User: The target is the FlgD/Vpr Ig-like domain-containing protein from Bacteroides sp. SM23_62: MVPNEFELGQNYPNPFNPTTHIQYAIARTADVSLSIFDLMGREIKTLVSDKKSQGSYTAIWDGTDNTGQKVASGIYFYRLKSDGITLTKRMVLLR

The starting binder is a nanobody, numbered sequentially along its chain: QVQLQESGGGLVQPGGSLRLSCAASGFTISRHMMRWYRQAPGEEREFVAFIISQIDLRNYADSVKGRFTISRDNGKNTLYLQMNSLKPEDTAVYFCVADVYVFGDSWGQGTQVTVSS

Predicted structure:
Amino acid sequence: MVPNEFELGQNYPNPFNPTTHIQYAIARTADVSLSIFDLMGREIKTLVSDKKSQGSYTAIWDGTDNTGQKVASGIYFYRLKSDGITLTKRMVLLR
Amino acid sequence: QVQLQESGGGLVQPGGSLRLSCAASGFTISRHMMRWYRQAPGEEREFVAFIISQIDLRNYADSVKGRFTISRDNGKNTLYLQMNSLKPEDTAVYFCVADVYVFGDSWGQGTQVTVSS
């Protein structure tokens, strides 16, 4: 089934240790940003930053920041931005 | 066209209060991460507060927690920052910030807040 709306799925597993999967849908070819943030709103990991065609995708986060260092247990949120749309969900890392 | 316009700044004595407003156009603020930043002369921009309605989350910099409250009015498409118990160190230009663009953020022009005894 080809997606007709931009969508952001709840990560699975949640809580997770240390790896989780994030499904998302792109309704039409567009630039896509998918990033992980801590509760202070700081971007800690960029999972997706490129142009994507229409389709369904899965991103994987392994609980590390952009330098490859492990982040602490806690609440994080992830944000999909594409085509003027922003979708955000929270997740729980339990080491 | 995305626009953010801050207002409500001014001169206030220590211990006073101000409410900043950020009128947004070209997007719906309830669908985006909204932030306040500030910049004092000679300093880097400093995070103040954010609100993400989609996940019912608000948070503040330690320096303002308990004194400042971020809120919004979806009917007016306007973000607010209620600033109480103001101190001289709160003197800065305050910026409204939105995550509308895929890469980078949209910034307002800022409103000056001056806290002087």

Every structure and binding verdict here comes from computation rather than experiment.

If R31L is made in the first step, would you call the result a stronger or weaker binder?

Model: Weaker, by prediction. Arg31 in the binder's CDR1 only grazes target Thr86, yet with leucine the complex cannot be modelled reliably. So light a contact does not explain the decline, and arginine stays.

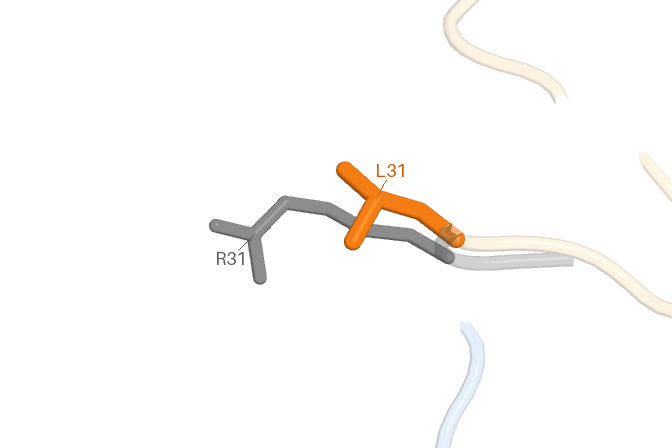
R31L, with the old side chain gray and the new one orange; target residues, blue in close-ups, are too distant to appear here. Dashes in these pictures mark polar contacts in a single prediction; some don't hold up in repeat predictions, and the text doesn't count them.

User: What verdict would you give F50K/D56N?

Model: Unfavourable; predicted binding falls sharply and the pose becomes uncertain. In CDR2, Phe50 rests against the target's Leu39, Met40 and Gly41 loop, while Asp56 brushes target Arg90. A charged lysine probably suits that greasy loop poorly, but the substitutions cannot be judged separately.

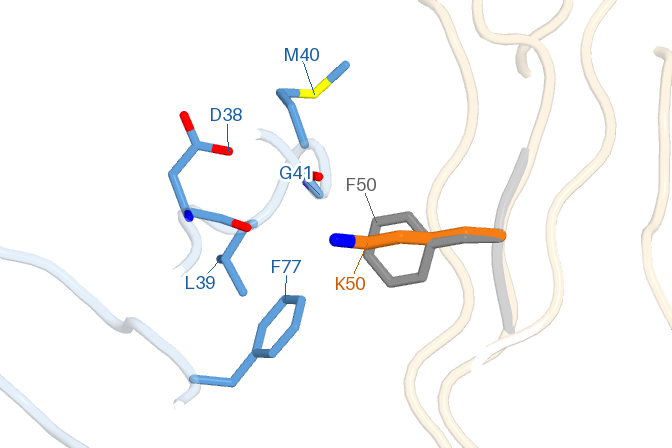
F50K, overlaid on the earlier pose, near target Leu39, Met40, Gly41 and Phe77.

User: What's V102Q likely to do to binding?

Model: Likely nothing much. Val102 in CDR3 touches target Asp31, Val32 and Ser82, and its backbone hydrogen-bonds to Lys81. Glutamine lies against Asp31 and Lys81, bonding to the latter's backbone. Binder Met33 gains target Gly41, while binder His32 loses its bond to Thr86. These exchanges seem to cancel, and valine stays.

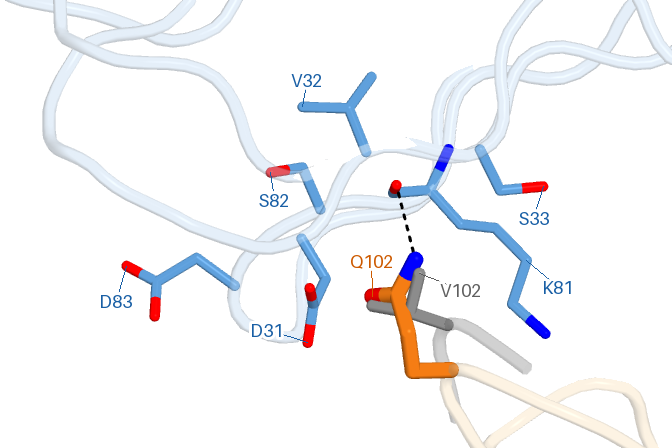
V102Q beside target Asp31, Val32, Lys81 and Ser82.

User: If we introduce D99E, should we expect the binder to improve?

Model: No, expect a steep decline, with no dependable pose. Asp99 in CDR3 forms a salt bridge with target Arg79. Glutamate keeps the charge but is a carbon longer, which suggests that reach matters here.

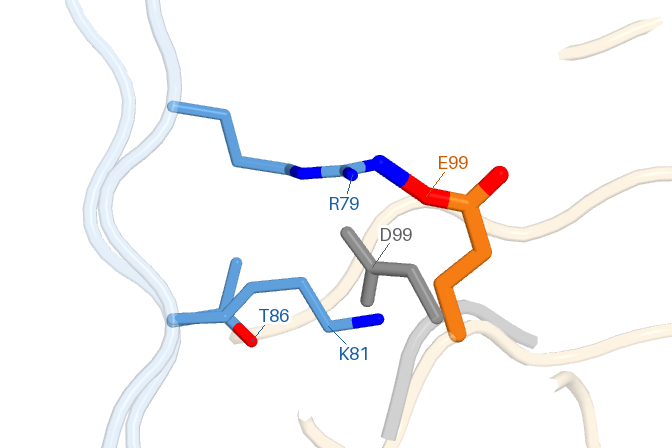
D99E near target Arg79, Lys81 and Thr86.

User: Is V102L a gain or a loss?

Model: Seemingly a large predicted loss, leaving the binder's placement unclear. Leucine may fit badly where valine meets target Asp31, Val32 and Ser82. Glutamine is tolerated, though, so size alone cannot be the reason.

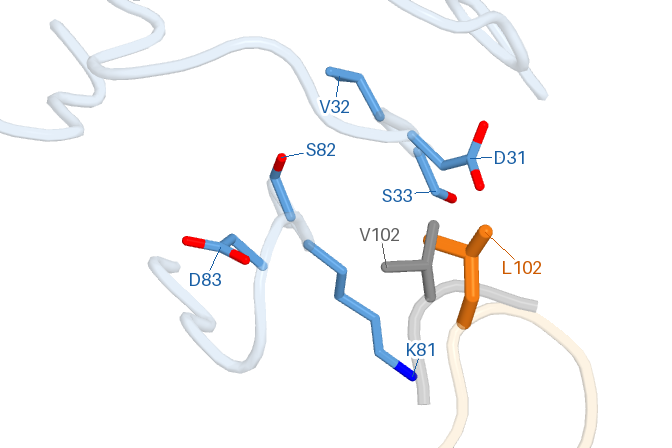
V102L beside target Asp31, Val32, Lys81 and Ser82.

User: How does F50L/D99N change binding?

Model: It boosts predicted binding, and this becomes the running best. Leu50 keeps target Met40 and exchanges Leu39 and Gly41 for Phe77. Asn99 replaces the salt bridge with a hydrogen bond to target Arg79, and its backbone bonds to Lys81.

Binder Met33 gains target Phe37 and Gly41, and binder Arg35 settles against Gly41, no longer close to the like charge of Arg79. Binder His32 and Ile55 lose Thr86 and Phe77, respectively. A better fit around the target loop may outweigh those losses, though neither substitution can take sole credit.

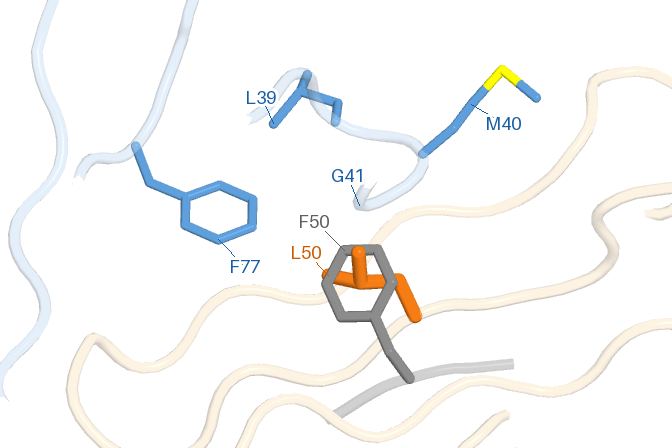
F50L among target Leu39, Met40, Gly41 and Phe77.

User: Would L57S make that running best stronger or weaker?

Model: Much weaker in the prediction, which finds no convincing pose. Leu57 in CDR2 leans on target Leu39, and a small, polar serine probably leaves that hydrophobic surface uncovered.

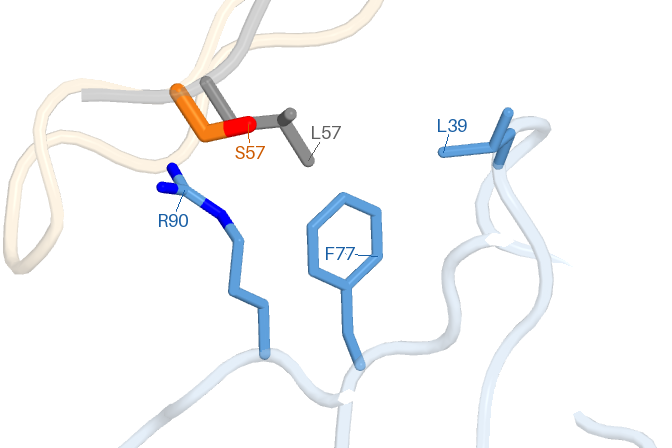
L57S near target Leu39, Phe77 and Arg90.

User: What is your verdict on R35S/Y101R?

Model: Strongly unfavourable; predicted binding drops and the docking is unresolved. Arg35 in CDR1 lies against target Gly41 and hydrogen-bonds to its backbone, which serine is probably too short to do. Tyr101 in CDR3 bonds to target Lys81 through its own backbone. This step alone cannot apportion blame.

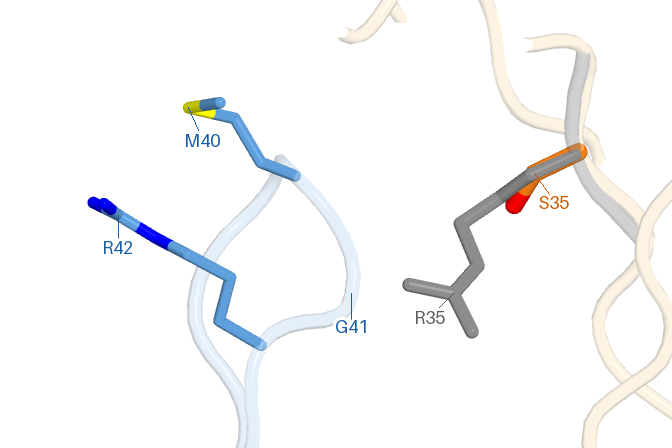
R35S, overlaid on the earlier pose, near target Met40, Gly41 and Arg42.

User: What's N99K likely to do?

Model: Likely diminish binding greatly, with no trustworthy pose. Binder Asn99 hydrogen-bonds to target Arg79 and Lys81, and lysine would bring another positive charge toward them. Since glutamate also fares badly, excess length may contribute alongside repulsion.

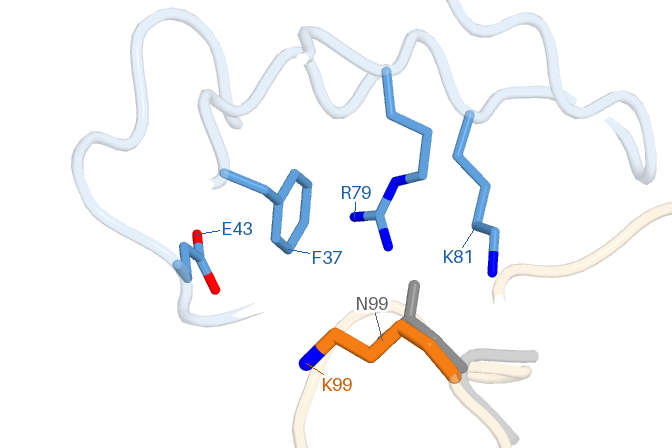
N99K near target Phe37, Glu43, Arg79 and Lys81.

User: Should we expect an improvement from R35Q/I55L?

Model: No, expect a large decline and an unsettled pose. Glutamine may not reach target Gly41 as Arg35 does. Ile55 in CDR2 sits on target Thr88 and Lys89, its backbone bonded to Arg90, and leucine's different branching could disturb that fit. Either or both may be responsible.

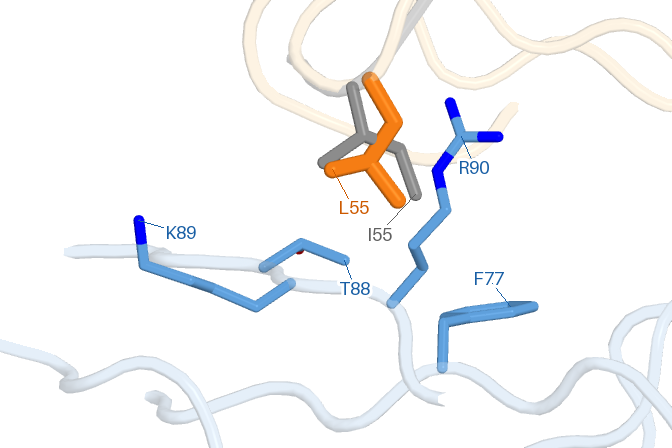
I55L, overlaid on the earlier pose, near target Phe77, Thr88, Lys89 and Arg90.

User: Is R35L on its own a gain or a loss?

Model: A heavy predicted loss, again without a credible pose. Leucine's side chain cannot donate a hydrogen bond to the backbone of target Gly41. With position 35 changed alone, this suggests the loop needs arginine's long reach and polar tip.

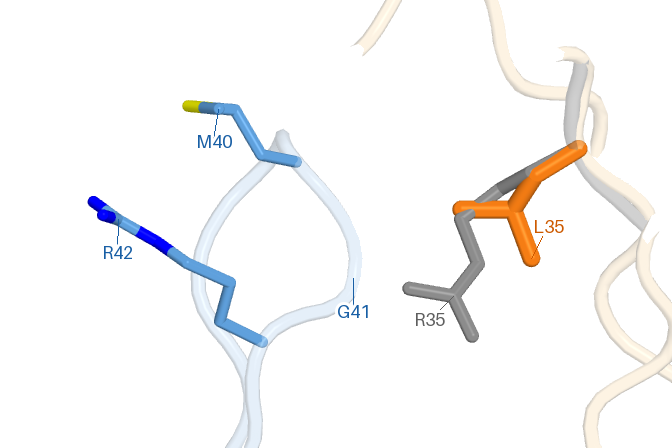
R35L, overlaid on the earlier pose, near target Met40, Gly41 and Arg42.

User: Briefly, how does L57Q affect binding?

Model: It erodes predicted binding severely, and the arrangement is left in doubt. Glutamine has more bulk than serine but is no better a replacement against target Leu39, so the binder's position 57 appears to need hydrophobic character.

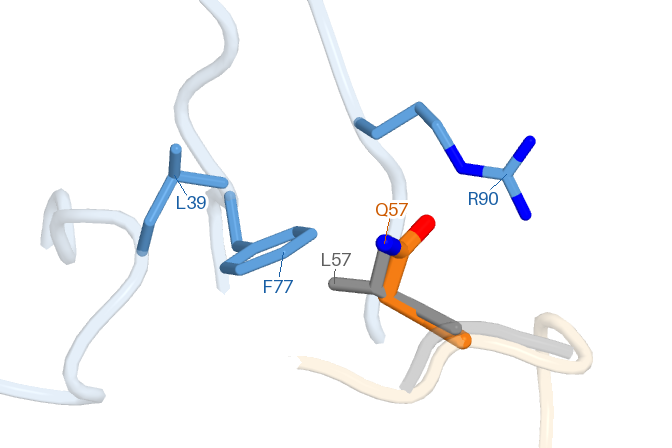
L57Q near target Leu39, Phe77 and Arg90.

User: With Q54A, is the binder stronger or weaker?

Model: Predicted to be far weaker. Gln54 in CDR2 hydrogen-bonds to target Thr88 and the backbone of Thr86, whereas alanine keeps no consistent contact. The amide probably anchors CDR2 to this strand.

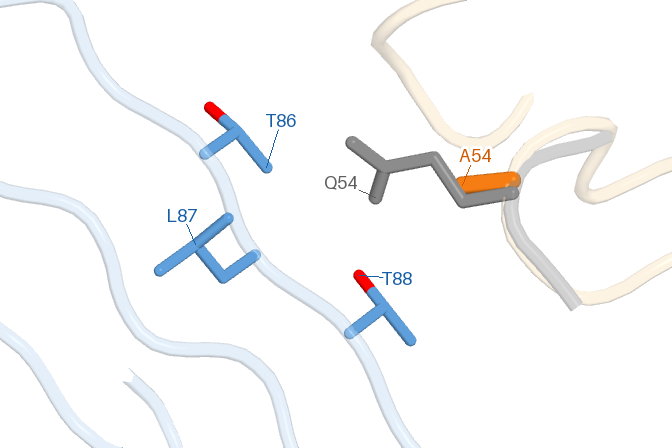
Q54A beside target Thr86, Leu87 and Thr88.

User: What verdict would you give Y101R alone?

Model: Favourable; predicted binding goes up, and it joins F50L/D99N in the running best. Tyr101's backbone bond to target Lys81 gives way to glancing contacts between Arg101 and target Arg79 and Lys81. Binder Leu57 and Asn59 also stop pressing against Leu39, and Asn99 loses its backbone bond to Lys81. These changes do not explain the gain, but the result points to R35S as the problem in the earlier pair.

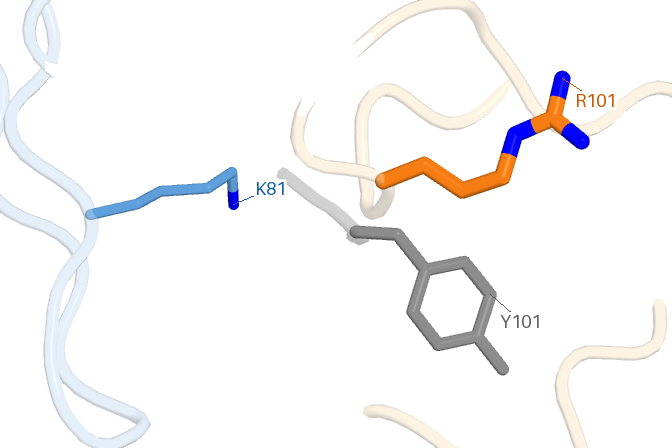
Y101R beside target Lys81.

User: What's L50I likely to do to binding?

Model: Likely diminish it sharply. Binder Leu50 sits against target Met40, while isoleucine only skims Leu39, Met40 and Gly41, perhaps because it branches nearer the backbone. Binder Val102 also loses a backbone bond to Arg79. Added contacts from binder Leu57, Asn99 and Phe103 to target Leu39, Lys81 and Ser49, respectively, apparently do not compensate.

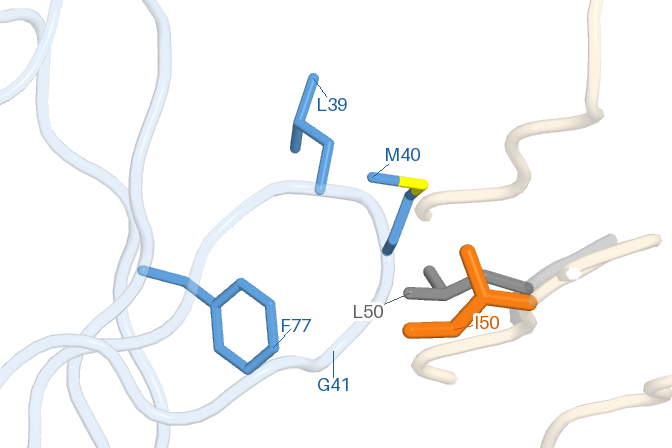
L50I among target Leu39, Met40, Gly41 and Phe77.

User: If we introduce L50I/V102A, should we expect improvement?

Model: No, expect a decline from the running best. Ile50 again meets the target loop only lightly. Ala102 brushes target Ser33 and Arg79 without valine's backbone bond, while binder Asn99 regains its bond to Lys81. The drop is smaller than with L50I alone, so alanine seems to soften it, for reasons the contacts leave unclear.

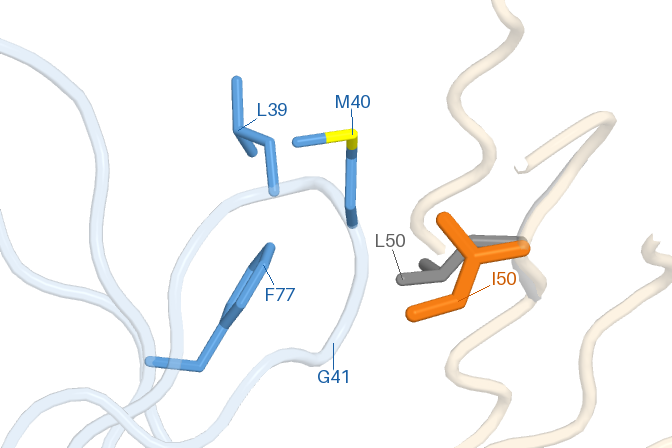
L50I, from the L50I/V102A variant, near target Leu39, Met40, Gly41 and Phe77.

User: Would you call N99D/R101I a gain or a loss?

Model: Seemingly a loss in predicted binding. Asp99 restores the salt bridge to target Arg79 and touches Lys81, but gives up Phe37. Ile101 bonds to Lys81 through its backbone, and binder Leu57 and Val102 gain contacts too. However, binder Met33 loses target Phe37 and Gly41, and binder Arg35 loses a bond to the Met40 backbone. The looser hold around that loop may be the cost, though neither substitution is isolated.

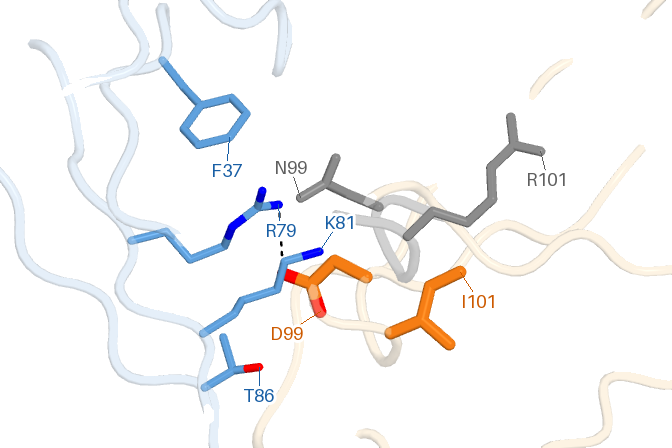
N99D/R101I near target Phe37, Arg79, Lys81 and Thr86.

User: How does R35T/N59Y change binding?

Model: It badly erodes predicted binding, and no clear pose emerges. Binder Arg35 hydrogen-bonds to the backbone of target Met40 and Gly41, and Asn59 in CDR2 to that of Leu39. Threonine is probably too short and tyrosine may be too bulky, although their effects cannot be separated.

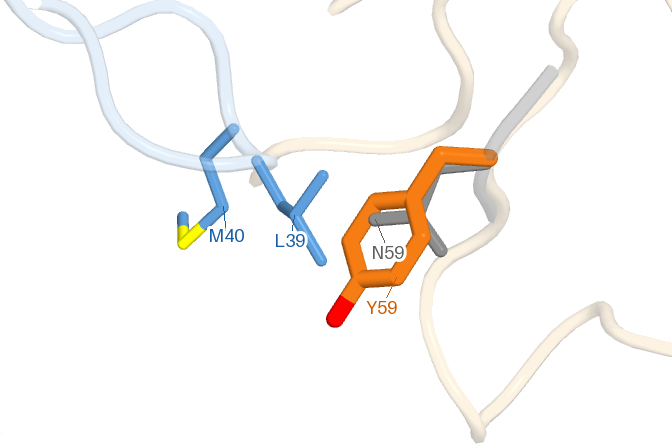
N59Y, overlaid on the earlier pose, near target Leu39 and Met40.

User: Would Q54I give a stronger or weaker binder?

Model: A far weaker one, by prediction, with its position on the target uncertain. Isoleucine offers bulk that alanine lacks, but neither can reproduce glutamine's side-chain hydrogen bonds to target Thr86 and Thr88, which points to the amide as the important feature.

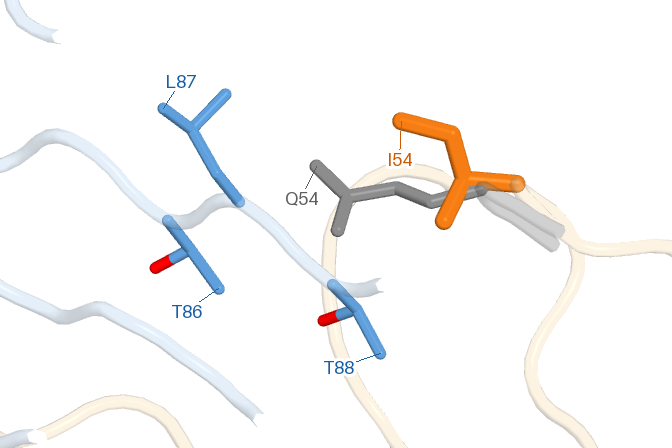
Q54I beside target Thr86, Leu87 and Thr88.

User: Which design is best overall?

Model: The one carrying F50L/D99N/Y101R. It is predicted to bind far better than the start, with moderate confidence in its interface. Its sequence is: QVQLQESGGGLVQPGGSLRLSCAASGFTISRHMMRWYRQAPGEEREFVALIISQIDLRNYADSVKGRFTISRDNGKNTLYLQMNSLKPEDTAVYFCVANVRVFGDSWGQGTQVTVSS

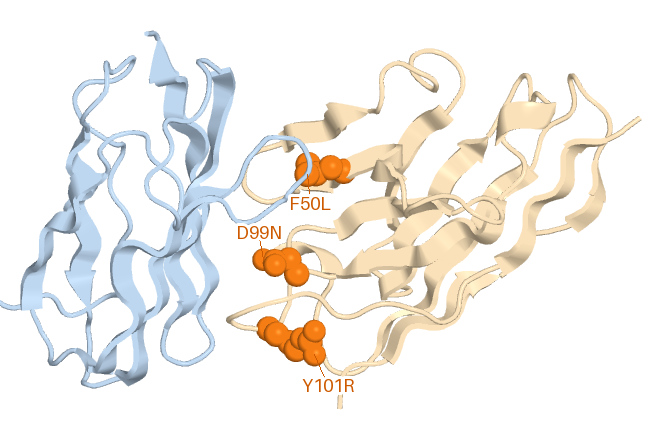
The final complex, with the target pale blue, the binder pale orange and the side chains that differ from the start as orange spheres.

User: What does this target want from a binder?

Model: The predictions favor hydrophobic cover for the target's Phe37, Met40 and Phe77. Binder Met33 spans both phenylalanines, Phe47 and Leu50 meet Met40, and Ile52 and Leu57 lie on Phe77. Of these, only positions 50 and 57 are varied, and both do best with leucine.

Around that patch, they favor polar side chains that reach the target's backbone: binder Arg35 to Met40 and Gly41, Asn59 to Leu39, and Gln54 to Thr86 and Thr88. Binder Ile55 adds contact with Thr88 and a backbone bond to Arg90, though it and Asn59 are changed only in pairs.

Facing target Arg79, they favor a short polar residue at binder position 99, with asparagine in the best design and no apparent need for a salt bridge. Binder Val100 and Val102 bond through their backbones to Lys81 and Arg79. Arginine is also preferred at binder positions 31 and 101, without a clear explanation from the contacts.

The predictions argue against replacing the binder's Arg35 or Gln54, and against polar residues at 57, long side chains at 99, isoleucine at 50 and leucine at 102. Even conservative substitutions, such as aspartate to glutamate or leucine to isoleucine, can cost much of the predicted binding.